Mutating a nanobody against a Clostridium bS18 acetyltransferase

The target is the [ribosomal protein bS18]-alanine N-acetyltransferase of Clostridium, an enzyme that acetylates the N-terminus of a small-subunit ribosomal protein. The binder is a 126-residue nanobody.

Target sequence: MDNLSVENINENNIFGIEEISELSFHSPWSLESIKKELSNSYANYVVLKLQDKHIGFAGAWVIFDEAHITNIAIHPNYRGLGYSHIIMDALLEKCKNAGANSMTLEVRASNIAAQKLYEGYGFKVEGIRKNYYDNPKEDGYIMWKYDI

Starting nanobody: QVQLVESGGGLVQAGDSLRLSCAASGRTFSRSVMGWFRQALGKEREFVAVINGSGSRAYYTDSVKGRFTISRDNAKNTVYLQMNSLKPEDTAVYYCARRDRNRLLDFLQGSGVDYWGQGTQVTVSS

The two are predicted to dock like this:
């Protein structure tokens, strides 16, 4: 793992976020939307870099003492190699340093892999938002982790 | 049962100041997150400001930063919105809101408000 590092979001790595988003999401983030997160005072984003390549990112909005995870994504060529745990650890630490003592997220009911990752981090399902997701329409689970 | 009653609305001119009050009843006011929303004619209700239970931290929508201040007096079970440098685009019905159990992000989006007030009209003429 030589040259593996975690960066805060910045003017340079937003292009890596854009690429990962295009490869990962049905509705990718535009660069303009990513730039808005740069100036968002409650946004807390980390970018994982291996050598000269941005390979993952994660973010949350921390408002008062609650963190709400917005996105977690790993570049497709780097999935299944444990990098999601590195990104999750970094996001948790960043949110804790920003004053959060709890975290919450939404996840598709069908996304069992993500749910297992979150459960391994101590998140538990505490609510259901019916038809929360589109393309396809699907329930979203609300998961919480306390005492972070 | 929690009830929220807004007051202090009225007609003012651009550049004026106005202070809204929200009197709250019910238990555990000092532990609740309180906020202000507004709804202009023909538009969706939108987030304006939010304050934590102790009153030590507040967050504002971008269009009111530096002009509006949310505060609270836990001894009087009251939350305030001081509105300075008012603009015609601030014209709206202003609603007090209380969050007890819902996620804070859902509260800010207006979907997770546990209790709403009845609203008070603020009209800013040019």
């Amino acid at each position: 793992m030589d040259n593996l590092s975690v960066e805060n979001i910045n003017e340079n790595n937003i292009f890596g976020i854009e690429e990962i988003s295009e490869l990962s999401f049905h509705s990718p983030w535009s660069l303009e939307s990513i730039k808005k997160e740069l100036s968002n005072s409650y946004a807390n984003y980390v970018v994982l870099k291996l050598q000269d390549k941005h390979i993952g990112f994660a973010g949350a909005w921390v408002i008062f003492d609650e963190a709400h995870i917005t996105n977690i994504a790993i570049h497709p060529n780097y999935r299944g190699l444990g990098y999601s745990h590195i990104i999750m650890d970094a996001l948790l630490e960043k949110c804790k340093n920003a004053g959060a003592n709890s975290m919450t997220l939404e996840v598709r009911a069908s996304n069992i892999a993500a749910q297992k990752l979150y459960e391994g981090y101590g998140f538990k399902v505490e609510g259901i938002r019916k038809n929360y997701y589109d393309n396809p329409k699907e329930d979203g689970y609300i998961m919480w982790k306390y005492d972070i | 049962q929690v009830q929220l009653v807004e007051s202090g609305g009225g007609l003012v001119q651009a550049g004026d100041s106005l202070r809204l009050s929200c009197a709250a009843s019910g238990r555990t006011f000092s532990r609740s997150v309180m906020g202000w929303f507004r709804q202009a004619l023909g538009k969706e209700r939108e987030f304006v400001a939010v304050i934590n239970g102790s009153g030590s931290r507040a967050y504002y929508t971008d269009s009111v930063k530096g002009r509006f201040t949310i505060s609270r007096d836990n001894a009087k079970n009251t939350v305030y919105l001081q509105m300075n440098s008012l603009k015609p685009e601030d014209t709206a019905v202003y609603y007090c809101a209380r969050r007890d159990r819902n996620r804070l992000l859902d509260f800010l989006q207006g979907s997770g408000v546990d209790y709403w007030g009845q609203g008070t009209q603020v009209t800013v003429s040019s």

The site lies mostly on the target's strands, which present hydrophobic Trp61, Ile63, Ile142 and Trp144, polar His68 and Thr104, and charged Glu66, Glu106 and Arg129. Loops add Tyr42 and Phe64. The nanobody, numbered sequentially rather than by an antibody scheme, meets this surface mainly with CDR2 and CDR3.

All structures here are models, so every effect on binding is a prediction, not a measurement. Each variant is made from, and compared with, the best design so far, called the working design.

1. R99S+L104I, both in CDR3, is disfavored by the calculation. Ser99 gives up the salt bridge that Arg99 makes with target Glu66 and finds no steady replacement. Ile104 keeps leucine's backbone hydrogen bond to Glu66 and its packing against target Ile63 and Phe64, adding contact with Glu66 and His68. Binder Val33 loses touch with Phe64. The missing charge pair is a plausible cause, although neither mutation is tested alone.

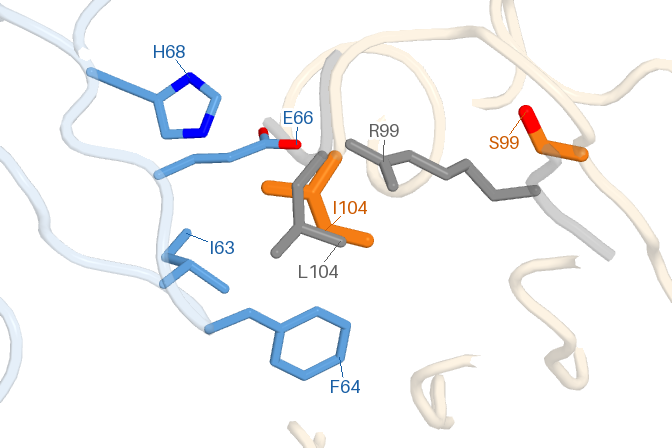
L104I and R99S beside target Ile63, Phe64, Glu66 and His68, with old side chains in gray, new ones in orange and target residues in blue. Only one of the repeated predictions is pictured each time, with dashes for its possible hydrogen bonds; the text goes by what most predictions agree on, which may be fewer bonds.

2. R103Y, in CDR3, is strongly disfavored. Arg103 lies against target Thr104, Ile142 and Trp144 and forms a salt bridge with Glu106, despite the nearby positive charge of target Arg129. With tyrosine there, the nanobody has no reliable modeled placement. A rigid, neutral ring probably cannot replace a flexible chain that packs along its length and ends in a charge.

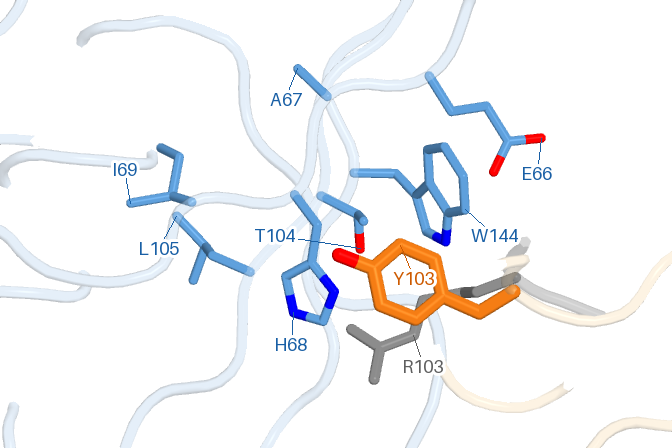
R103Y laid onto the earlier design's pose, near target Glu66, His68, Thr104 and Trp144.

3. The calculation strongly disfavors V50F+I51D in CDR2. Val50 rests against target Phe64, while Ile51 only grazes it, and the variant yields no dependable complex. Phenylalanine may crowd Phe64, or aspartate may put a charge where the nanobody's fold usually buries a hydrophobic group.

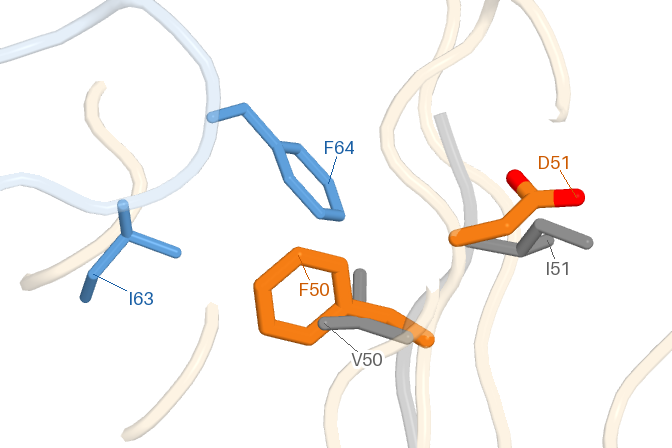
V50F and I51D laid onto the earlier design's pose, beside target Ile63 and Phe64.

4. Y59L+R103T, spanning CDR2 and CDR3, is also heavily disfavored. It replaces the ring that leans on target Tyr42 and the arginine that pairs with target Glu106, leaving the binding mode uncertain. Short, neutral threonine is unlikely to do arginine's job, but the leucine's share of the damage is unknown.

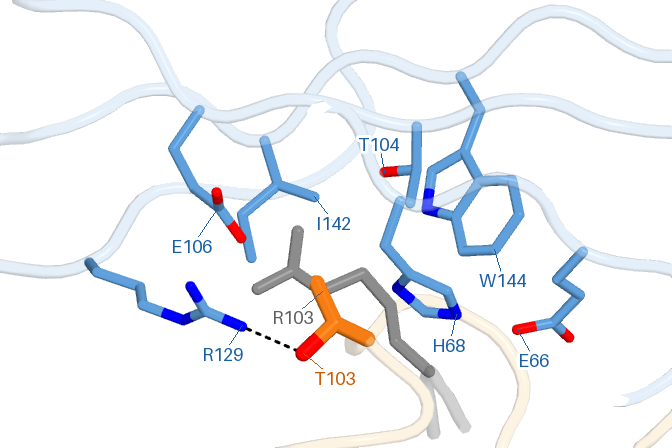
R103T among target Glu66, His68, Thr104, Glu106, Arg129, Ile142 and Trp144.

5. Y59D, in CDR2, is favored by the calculation. Tyr59 simply packs against target Tyr42, whereas Asp59 keeps that contact and adds a hydrogen bond. A carboxylate is a good acceptor for a tyrosine hydroxyl, which may explain the predicted gain even though binder Val33 slips away from target Phe64. This variant becomes the working design.

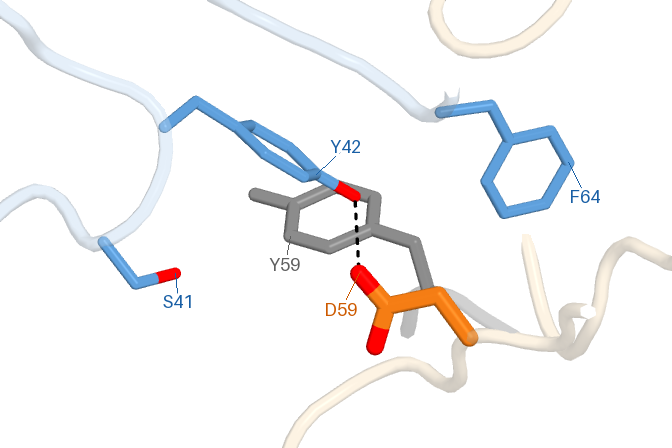
Y59D next to target Ser41, Tyr42 and Phe64.

6. For R57L, in CDR2, the calculation is strongly unfavorable. Arg57 lies against target Phe64, and with leucine no convincing pose emerges. Although leucine might seem a natural partner for an aromatic ring, this position may need a longer chain or a positive tip. The packing contact alone does not settle which.

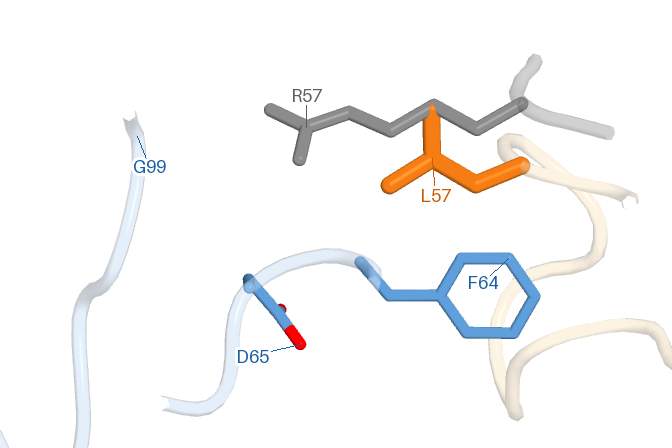
R57L near target Phe64, Asp65 and Gly99.

7. The calculation favors R57K+L105Y, in CDR2 and CDR3. Lys57 remains long and positive and still meets target Phe64. Binder Leu105 touches target Trp61, Ile63 and His68; Tyr105 gives up Ile63 but keeps the two rings, which are suitable neighbors for an aromatic side chain. Binder Arg103 also gains contact with His68. Credit cannot be divided between the mutations, and both join Y59D in the working design.

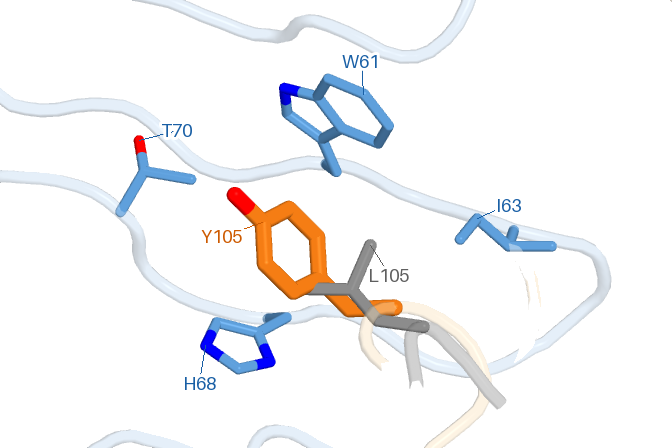
L105Y beside target Trp61, Ile63, His68 and Thr70.

8. K57R+R103K is strongly disfavored, though it preserves both charges. No trustworthy pose remains to show contact with target Phe64 or Glu106. Arg57 is accommodated in earlier designs, so suspicion falls on Lys103. Charge alone may be insufficient there, since lysine lacks the flat guanidinium group with which arginine can pack and donate several hydrogen bonds.

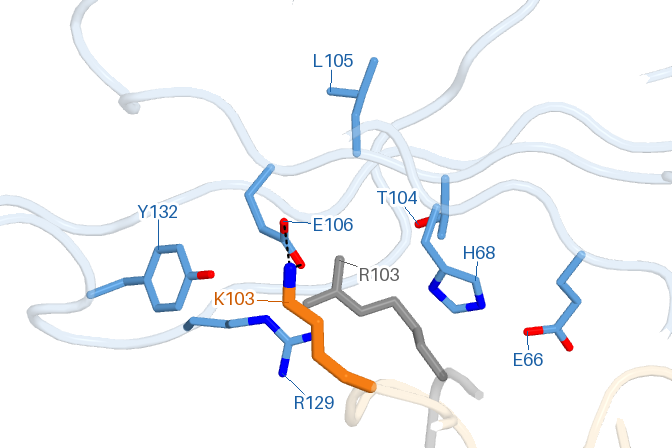
R103K among target Glu66, His68, Thr104, Glu106, Arg129 and Tyr132.

9. N52V+D59F, both in CDR2, is disfavored by a wide margin. Val52 touches target Phe64 as asparagine does. Phe59 spreads over target Tyr42, Ile63 and Phe64 but cannot hydrogen-bond to Tyr42. Elsewhere, binder Asp62 gains a hydrogen bond to target Ser41, and binder Leu108 and Gln109 settle against target Trp61. However, Arg99 loses its salt bridge to Glu66, and Arg103 moves away from His68 and Arg129. The added packing apparently fails to repay the lost polar interactions.

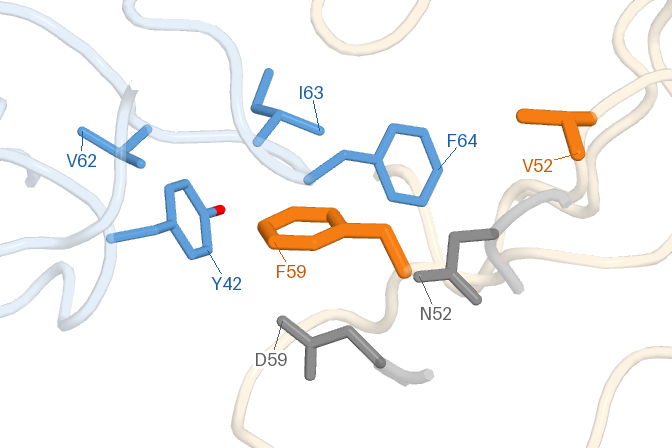
D59F and N52V beside target Tyr42, Val62, Ile63 and Phe64.

10. V50Y, in CDR2, is sharply disfavored by the calculation. Valine's contact with target Phe64 gives way to a model with no credible docking. Together with the earlier variant carrying Phe50, this single mutation suggests that the space beside Phe64 is too tight for an aromatic ring.

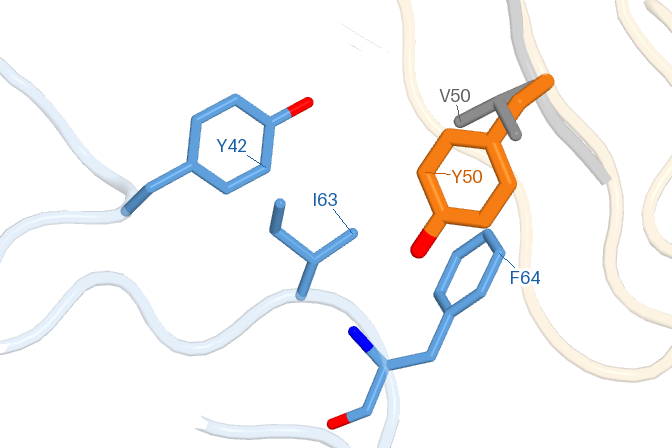
V50Y laid onto the earlier design's pose, near target Tyr42, Ile63 and Phe64.

11. The calculation comes out heavily against L108E+Q109E in CDR3. In the working design, Leu108 nestles against target Tyr42 and Ile63, and Gln109 brushes Trp61. The variant cannot be placed reliably, perhaps because two adjacent carboxylates are costly to shield from water on this hydrophobic patch.

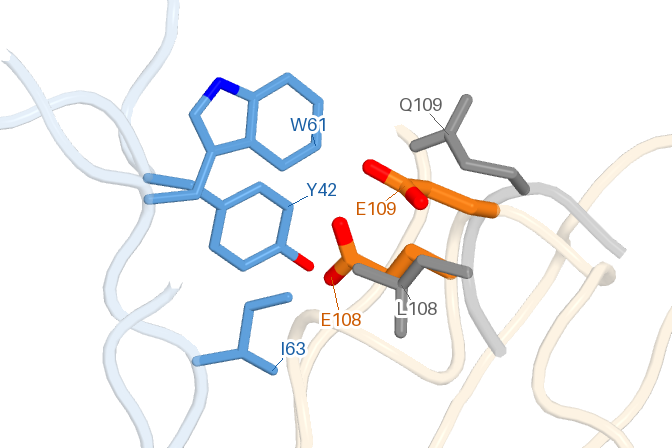
L108E and Q109E laid onto the earlier design's pose, beside target Tyr42, Trp61 and Ile63.

12. A58L+Y105I, in CDR2 and CDR3, is neither favored nor disfavored. Like alanine, Leu58 hardly reaches target Phe64. Ile105 keeps target Trp61 and His68 and adds Ile63, while binder Arg103 loses packing against His68 and Glu106 but retains its salt bridge. Position 105 thus seems to accept an aliphatic side chain as well as a ring. The working design is unchanged.

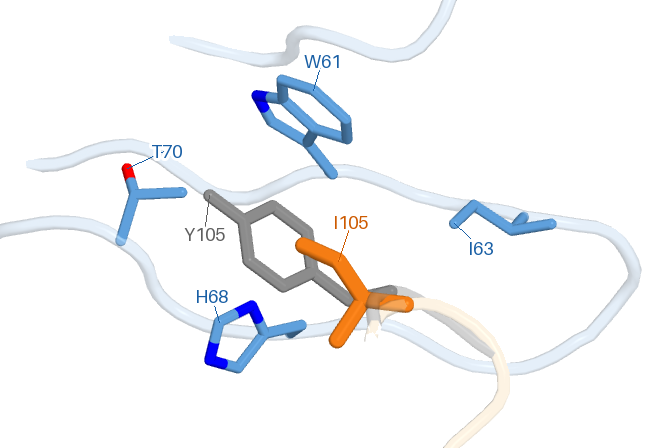
Y105I beside target Trp61, Ile63, His68 and Thr70.

13. I51Y+Y105S, again in CDR2 and CDR3, is strongly disfavored, and its pose is unresolved. Serine is probably too small to cover target Trp61 and His68 as Tyr105 does. Ile51 has only marginal contact with target Phe64, so any harm from tyrosine there may arise within the nanobody itself.

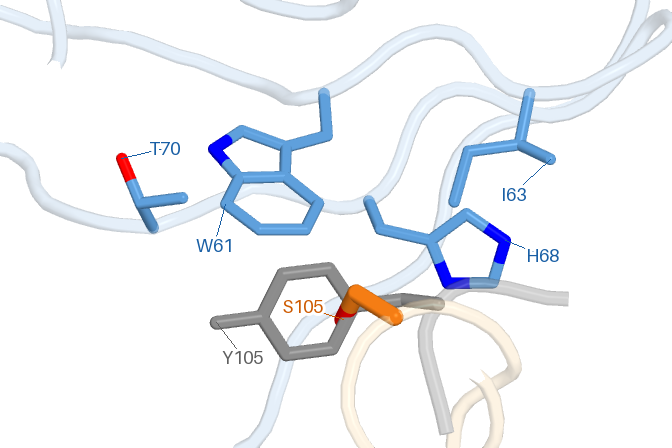
Y105S near target Trp61, Ile63, His68 and Thr70.

14. With R99P+Y105L in CDR3, the calculation is very unfavorable and gives no dependable arrangement. Leu105 packs against target Trp61 and His68 in earlier designs, making proline the likelier culprit. It removes the charge that pairs with target Glu66 and may also distort the base of the loop.

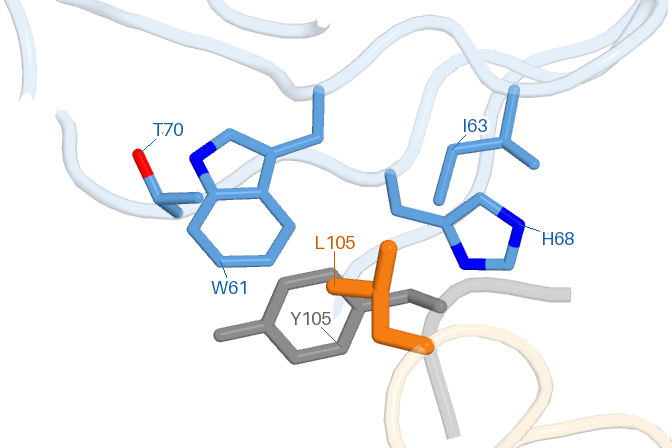
Y105L beside target Trp61, Ile63, His68 and Thr70.

15. R103L+Y105D, both in CDR3, is strongly disfavored by the calculation. Leucine cannot form Arg103's salt bridge to target Glu106, and aspartate substitutes a small, charged group for the ring against target Trp61 and His68. Either change could account for the absence of a reliable complex.

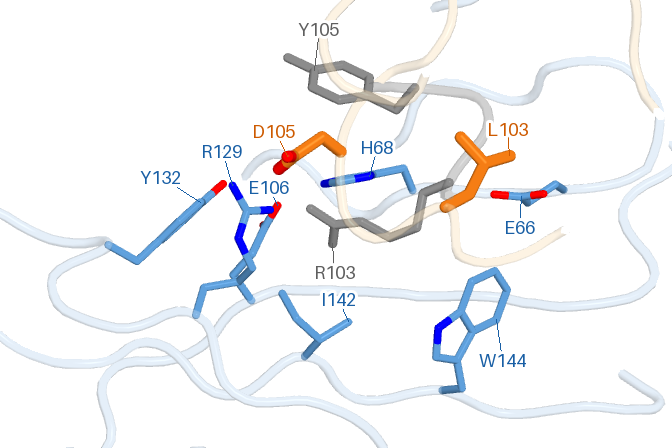
R103L and Y105D laid onto the earlier design's pose, near target Glu66, His68, Glu106, Arg129 and Trp144.

The best design overall comes from variant 7 and carries R57K+Y59D+L105Y. The calculation favors it greatly over the starting nanobody, although confidence in its modeled interface is only moderate.

Final nanobody: QVQLVESGGGLVQAGDSLRLSCAASGRTFSRSVMGWFRQALGKEREFVAVINGSGSKADYTDSVKGRFTISRDNAKNTVYLQMNSLKPEDTAVYYCARRDRNRLYDFLQGSGVDYWGQGTQVTVSS

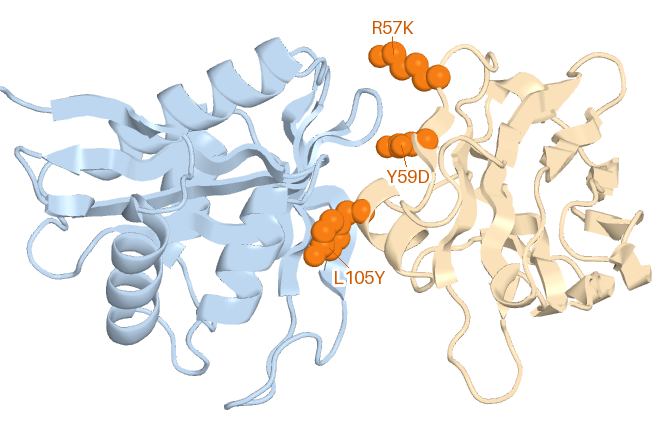
The whole final complex, with the target in pale blue, the binder in pale orange and side chains that differ from the start as orange spheres.

Against this target, the predictions favor a CDR3 with two arginines: Arg99 paired with target Glu66, and Arg103 paired with target Glu106 while packing against His68, Thr104, Ile142 and Trp144. Every variant replacing either is disfavored, though only R103Y does so in isolation. Between and beyond these charged sites, they favor hydrophobic bulk: tyrosine or isoleucine at binder position 105 against target Trp61 and His68, Leu104 against Ile63 and Phe64 with its backbone bonded to Glu66, and Leu108 against Tyr42 and Ile63.

In CDR2, the favored arrangement surrounds target Phe64 with compact Val50 and Asn52 and a long, positive side chain at 57, while Asp59 hydrogen-bonds to target Tyr42. The predictions argue against rings at binder position 50, leucine at 57, and trading polar interactions for more packing. On the weaker evidence of paired mutations, they also discourage replacing Ile51, putting small polar residues at 105, and placing acids at 108 and 109.